Reshaping a nanobody against an OmpR/PhoB-type domain

Our target was an OmpR/PhoB-type domain-containing protein from Alphaproteobacteria, or possibly one domain of it: MERALERPAPRRLLVGDVDLDPRTRSVKRGGRHVRIGPKEFRLLESLMEQPGRVLSRDELLRAVWGHAAEVELRTVDAHVSRLRRALVRGRESDPIETFRGVGYSFVER

Our starting binder was this nanobody: EVQLVESGGGLVQAGESLRLSCAASGSTSGIIFTGWYRQPPGKQREGVAAISSRGYTAYAESVKGRFAISKANAKNTVYLQMNSLRPEDTAVYYCKVVTTRGDYWGQGTQVTVSS

Backbone model:
């Protein structure tokens, strides 16, 4: 099928201790399975595709929800919060950087 | 072990422009992104603009179309071009460098925009 511009096939992403596999739709952190929903998975994938890039809430909304006019930008913040809760256990560092008023990035530390 | 030197702040009238510079020195390997924050009087520090090591930029909505962040890799310097300044842009502007080893902040430069 060559009639539309489509996102390239998803690739396994490994940044720091976070391992995202789009084929199995799984996330591991240091070997631990991280249970997240489909929106959090796509959000994490978007951030991990270009580590260090600050993605605006508008960019993340488009990447995860498409051009749906009925989803508010603050919905992105709620899903980032859920994703953080799933990623960070015990003494693990938070790999998501908030650039308040601008957006989010995935940073290896 | 990263030192940041900010410059370019000052007093200007609404509608005018300023260019801020953030020169990084020391161990500059491992930079993930560089950003500008600002702290308006009596308010929390907020993000303004960021540029990744690979050149991707991001902006706060309040400054899109007026501010432009750029970098000169040969000089280890990041710039914030601020056009069409408004009194609401009055703040102390801080440069921040995020690295694999930690974050580094400049000391801030005052920008004051009079009406």
């Amino acid at each position: 099928m060559e009639r539309a511009l489509e996102r390239p096939a998803p690739r396994r992403l490994l940044v720091g201790d976070v391992d995202l596999d789009p084929r199995t739709r799984s996330v591991k952190r240091g070997g631990r399975h991280v249970r997240i929903g489909p929106k959090e998975f796509r959000l994490l994938e978007s951030l991990m595709e270009q580590p260090g890039r600050v993605l605006s809430r508008d960019e993340l909304l488009r990447a995860v929800w498409g051009h749906a006019a009925e989803v508010e930008l603050r919905t992105v913040d709620a899903h980032v919060s859920r994703l953080r809760r799933a990623l960070v256990r015990g003494r693990e560092s938070d790999p998501i950087e908030t650039f308040r008023g601008v957006g989010y990035s995935f940073v290896e530390r | 072990e990263v030192q940041l030197v900010e410059s370019g702040g000052g007093l200007v009238q609404a509608g005018e422009s300023l260019r801020l510079s953030c020169a990084a020195s020391g161990s500059t390997s491992g930079i993930i992104f560089t950003g500008w924050y600002r702290q308006p009087p009596g308010k929390q520090r907020e993000g303004v603009a960021a540029i990744s090591s690979r050149g991707y930029t991001a902006y706060a909505e309040s400054v899109k179309g007026r501010f432009a962040i750029s970098k000169a890799n040969a000089k280890n310097t990041v710039y914030l071009q601020m056009n069409s300044l408004r009194p609401e842009d009055t703040a102390v502007y801080y440069c921040k460098v995020v690295t694999t080893r930690g974050d580094y902040w400049g000391q801030g430069t005052q920008v004051t925009v009079s009406s």

Let's look at the site, numbering each chain sequentially, with no antibody scheme. The target offered hydrophobic surface at Val54, Phe99 and Val107, a loop running through Gly52 and Arg53, and further charges at Glu97, Arg100 and Arg109. The nanobody met it with all three CDR loops and part of its framework.

Structures and outcomes alike were computed, not measured, with each effect judged by comparing predicted interfaces. Every mutant was made from the current lead, the best design so far, and its substitutions were kept only if it took that place.

1. We began with S52T in CDR2, where the serine only grazed target Gly52 and Arg53. The modelled interface deteriorated sharply. No reliable pose emerged, so we could only guess that threonine's branched side chain fitted poorly beside this loop.

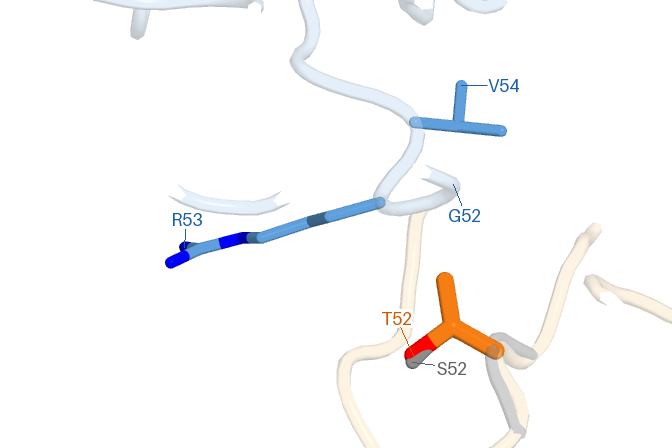
S52T is laid onto the earlier pose near target Gly52, Arg53 and Val54, with the old side chain gray, the new one orange and target residues blue. In every panel, a dashed line is a polar contact in that particular model; some don't hold up in repeat predictions, and the text doesn't count them.

2. V98N changed a CDR3 valine that lightly touched target Val107 and Arg109. The result was a large deterioration. Asparagine hydrogen-bonded to target Glu97, but binder Ile32 lost its packing on target Gly52. The new bond probably could not make up for removing a compact nonpolar side chain.

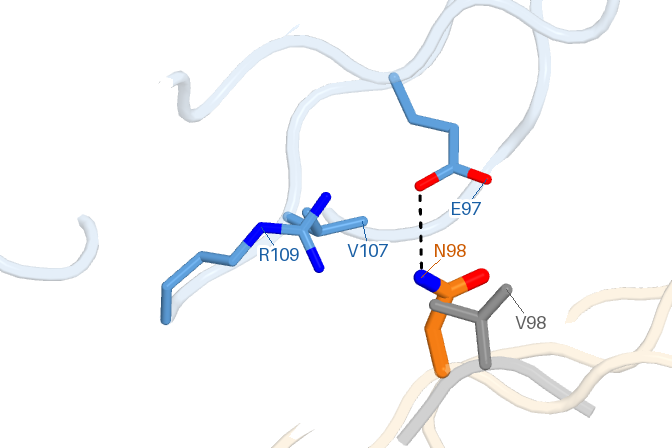
V98N is shown with target Glu97, Val107 and Arg109.

3. Next came S52N + T100R + D103N. Binder Ser52 skimmed target Gly52 and Arg53, and binder Thr100 skimmed target Glu108 and Arg109. Binder Asp103 formed a salt bridge with Arg109 but lay near the target's negative Glu97. The modelled interface improved, and this mutant became the current lead. Asn52 packed against Gly52 and hydrogen-bonded to its backbone, Asn103 hydrogen-bonded to both Glu97 and Arg109, and the new arginine made little contact. Binder Tyr56 let go of target Gln50. The backbone bond and relief of charge repulsion were both plausible causes, but neither was tested alone.

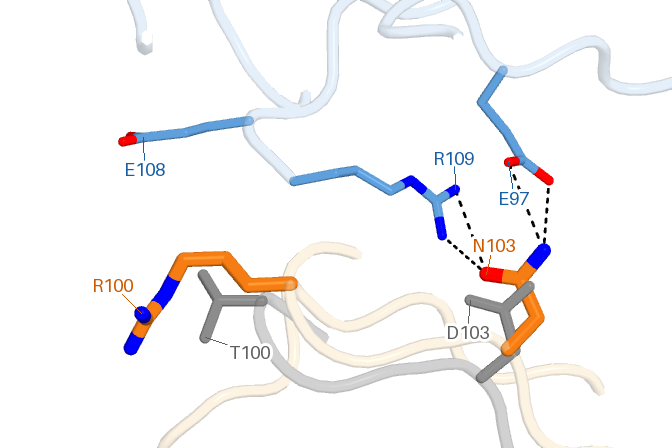
D103N and T100R appear beside target Glu97, Glu108 and Arg109.

4. G35S + R100T replaced a CDR1 glycine that scarcely reached target Phe99 and removed the binder arginine skirting target Glu108 and Arg109. The interface improved in the model, and both substitutions were carried forward. Ser35 now rested against Phe99, while the restored threonine remained peripheral. Serine may have filled a small gap, though its effect could not be separated from losing the arginine.

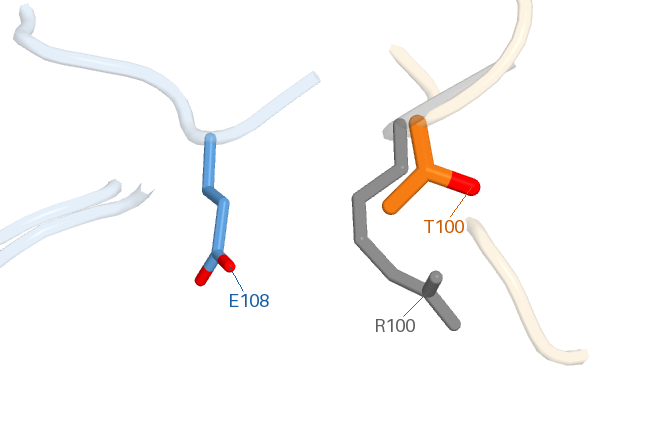
The binder's R100T is drawn with target Glu108.

5. I32F + S35W altered two CDR1 residues: Ile32, which lay against target Gly52 and Val107, and Ser35, against target Phe99. This time the modelled interface deteriorated severely. The mutant could not be placed with confidence, perhaps because one or both rings needed more room than the site allowed.

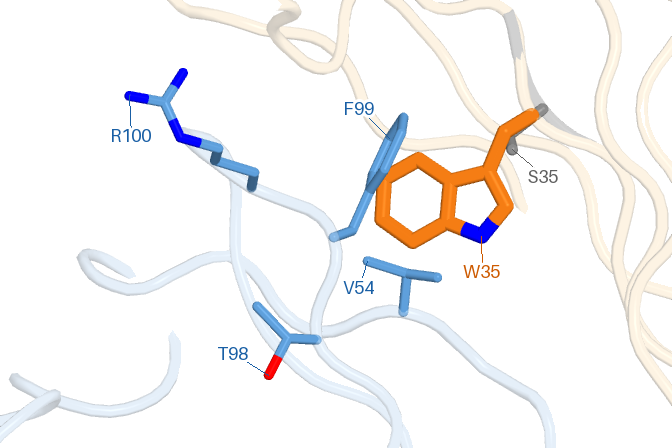
S35W is overlaid on the earlier pose with target Val54, Thr98, Phe99 and Arg100.

6. F33T + A50E + A58Y changed Phe33, which contacted target Val54 and Glu97, along with Ala50 on target Phe99 and Ala58 on Val54. A steep deterioration followed, leaving no trustworthy pose. Burying a charge against Phe99 could have been costly, but so could losing the ring at position 33 or adding one at 58.

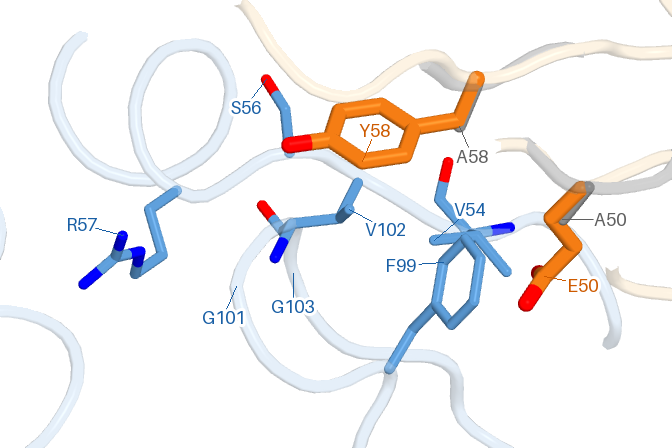
A58Y and A50E are laid onto the earlier pose near target Val54, Ser56, Phe99 and Val102.

7. F33Y added a hydroxyl to the ring resting on target Val54 and Glu97. The modelled interface held about level, so the current lead stayed. Tyr33 kept the Val54 contact and hydrogen-bonded to target Ser105, but no longer packed against Glu97. Apparently the gains and losses balanced.

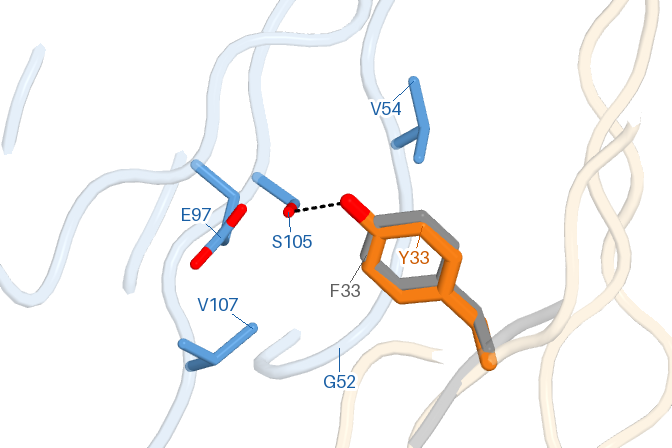
F33Y is shown among target Val54, Glu97 and Ser105.

8. I32M + Y56S + K96N involved all three CDRs. Ile32 had touched target Gly52 and Val107, Tyr56 had leaned on target Arg53, and Lys96 had formed a salt bridge with target Glu97. The modelled interface deteriorated greatly, with no dependable pose to inspect. Removing the salt bridge was one suspect, although either packing change could have contributed.

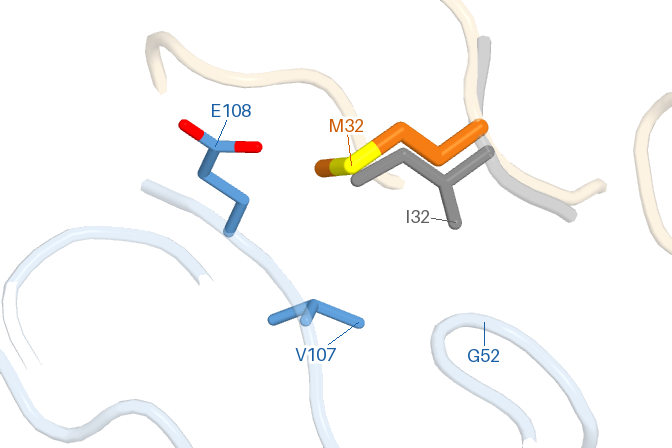
I32M is pictured with target Gly52, Val107 and Glu108.

9. F33L + G102P replaced the ring on target Val54 and Glu97, and a CDR3 glycine that brushed target Arg109. The deterioration was large. Leu33 packed against target Gly52, Val54 and Phe99, while Pro102 made no consistent contact. Binder Ile32 slipped off Gly52, and binder Arg45 lost its backbone hydrogen bond with target Arg100. Either the missing ring or a stiffened loop may have shifted the fit.

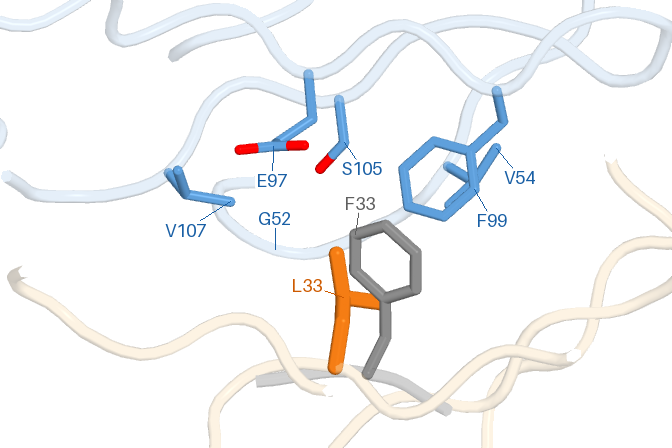
F33L appears with target Gly52, Val54, Glu97 and Phe99.

10. V98N was then tried in the current lead, where the valine now packed against target Glu97. The modelled interface deteriorated badly, and no convincing pose remained. Seeing this in two backgrounds suggested that the position preferred a nonpolar side chain, even beside a charged partner.

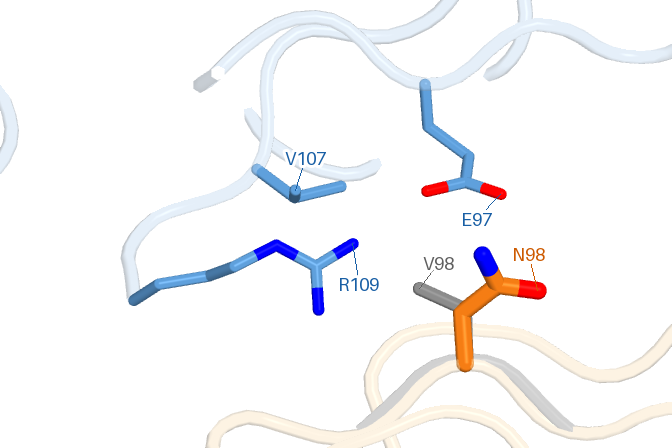
V98N is superimposed on the earlier pose beside target Glu97, Val107 and Arg109.

11. A58Y, now on its own, replaced the alanine touching target Val54. Here the modelled interface deteriorated markedly. Tyrosine packed against target Arg53 and Val54 and hydrogen-bonded to both, the latter through its backbone. However, binder Ile32 came away from target Gly52, and binder Tyr37 from target Phe99. The large ring probably made its contacts at the expense of the overall fit.

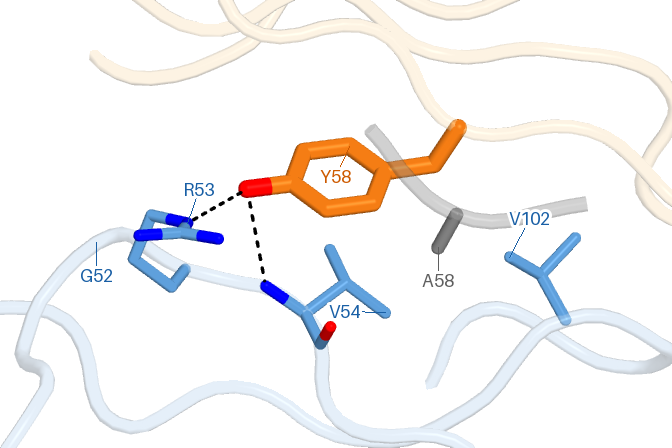
A58Y is drawn with target Gly52, Arg53, Val54 and Val102.

12. R54T + Y56Q changed CDR2's Arg54, which had no stable partner, and Tyr56, which lay against target Arg53. The modelled interface deteriorated. Thr54 found no partner either, while Gln56 kept the Arg53 contact and hydrogen-bonded to target Gln50. Binder Ile32 lost target Gly52, and binder Thr99 lost its backbone bond with target Arg109. Those losses may have outweighed the gains.

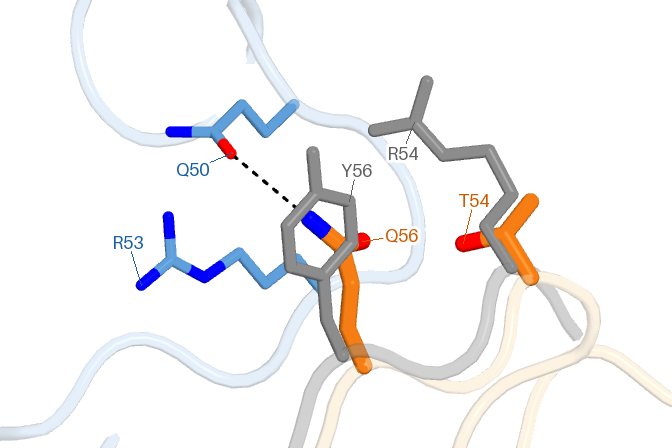
Y56Q and R54T are shown with target Gln50 and Arg53.

13. Y56P + T99S replaced the same tyrosine on target Arg53, plus the threonine making a backbone hydrogen bond with target Arg109. We saw a severe deterioration. Both new residues kept those interactions, so the contacts did not explain it. Proline might have strained CDR2, but that remained a guess.

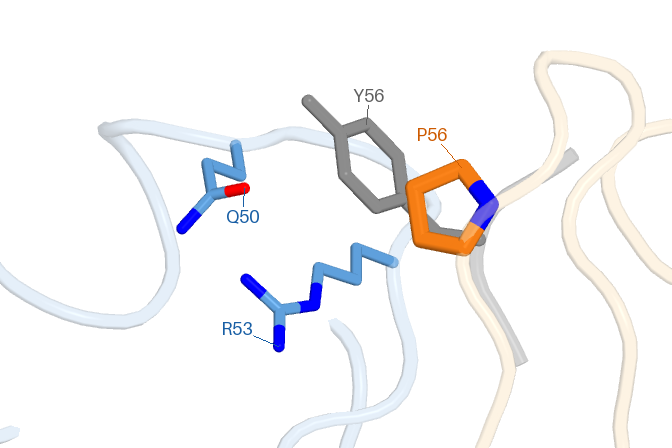
Y56P appears beside target Gln50 and Arg53.

14. A58V added two methyl groups to the alanine on target Val54. The modelled interface improved, and valine joined the current lead. It kept Val54 and also reached target Ser56, Phe99 and Val102. This suggested a mostly hydrophobic hollow that alanine underfilled and tyrosine overfilled.

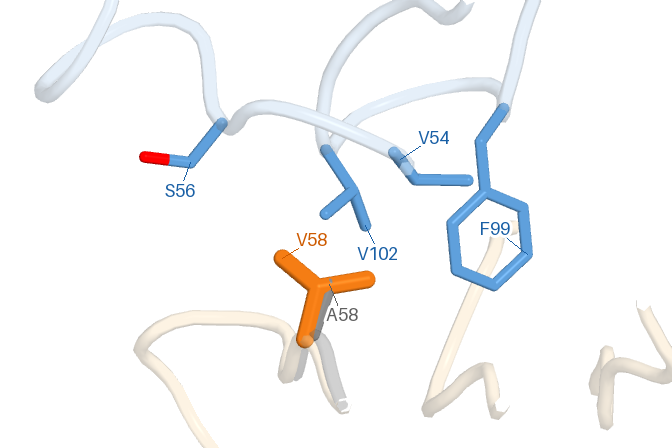
A58V is shown among target Val54, Ser56, Phe99 and Val102.

15. I32S changed the isoleucine lying against target Gly52 and Val107. The modelled interface deteriorated sharply. Serine hardly reached either residue, so lost hydrophobic packing was the likely reason.

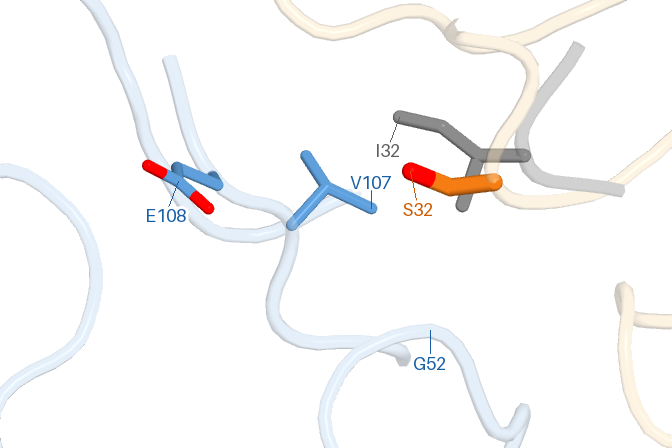
I32S is pictured with target Gly52, Val107 and Glu108.

16. Y56F removed the hydroxyl from the tyrosine on target Arg53. The modelled interface was essentially unchanged, and tyrosine stayed. Phenylalanine still packed against Arg53, suggesting that the hydroxyl contributed little.

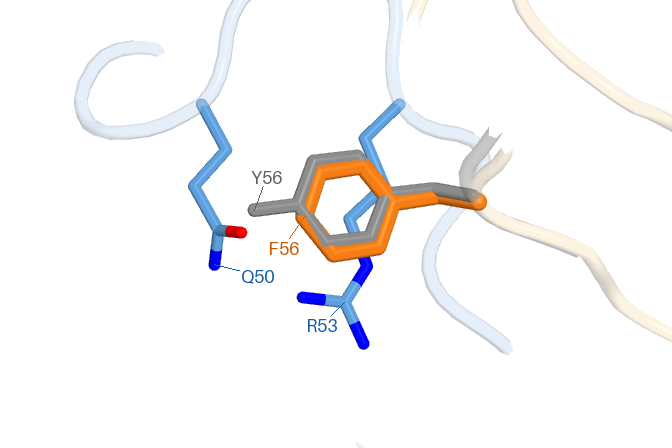
Y56F is drawn with target Gln50 and Arg53.

The best design was therefore mutant 14, carrying G35S + S52N + A58V + D103N. Its interface was confidently predicted and greatly improved over the start, and its sequence was: EVQLVESGGGLVQAGESLRLSCAASGSTSGIIFTSWYRQPPGKQREGVAAINSRGYTVYAESVKGRFAISKANAKNTVYLQMNSLRPEDTAVYYCKVVTTRGNYWGQGTQVTVSS

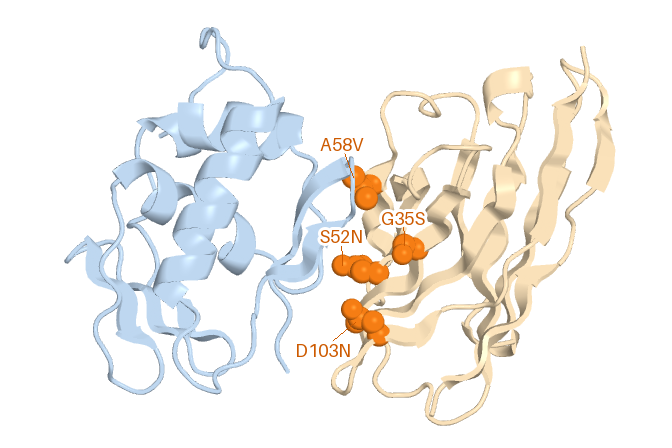
The final complex is shown with the target pale blue, the binder pale orange and the side chains that differ from the start as orange spheres.

So what did this target want? The predictions favored closely sized packing on its hydrophobic surface: binder Ile32 against target Gly52 and Val107, phenylalanine or tyrosine at binder position 33 over target Val54, and binder Ser35, Tyr37, Ala50 and Val58 around target Phe99. They preferred valine to asparagine at binder position 98, and accepted tyrosine or phenylalanine at 56 against target Arg53.

Around that core, the favored design paired binder Lys96 with target Glu97, while binder Asn103 bridged target Glu97 and Arg109, and binder Asn52 met the backbone of target Gly52. Framework Gln44, Arg45 and Gly47 held target Arg100, and binder Thr99 added a backbone bond with Arg109. The support for Ser35 and both asparagines came only from combined substitutions.

The predictions argued against threonine at binder position 52, serine at 32 and a bulky ring at 58. Less conclusively, they discouraged large aromatics at 32 and 35, a charge at 50, losing Lys96, and prolines at 56 or 102. Above all, they favored preserving the existing packing over trading it for a new hydrogen bond.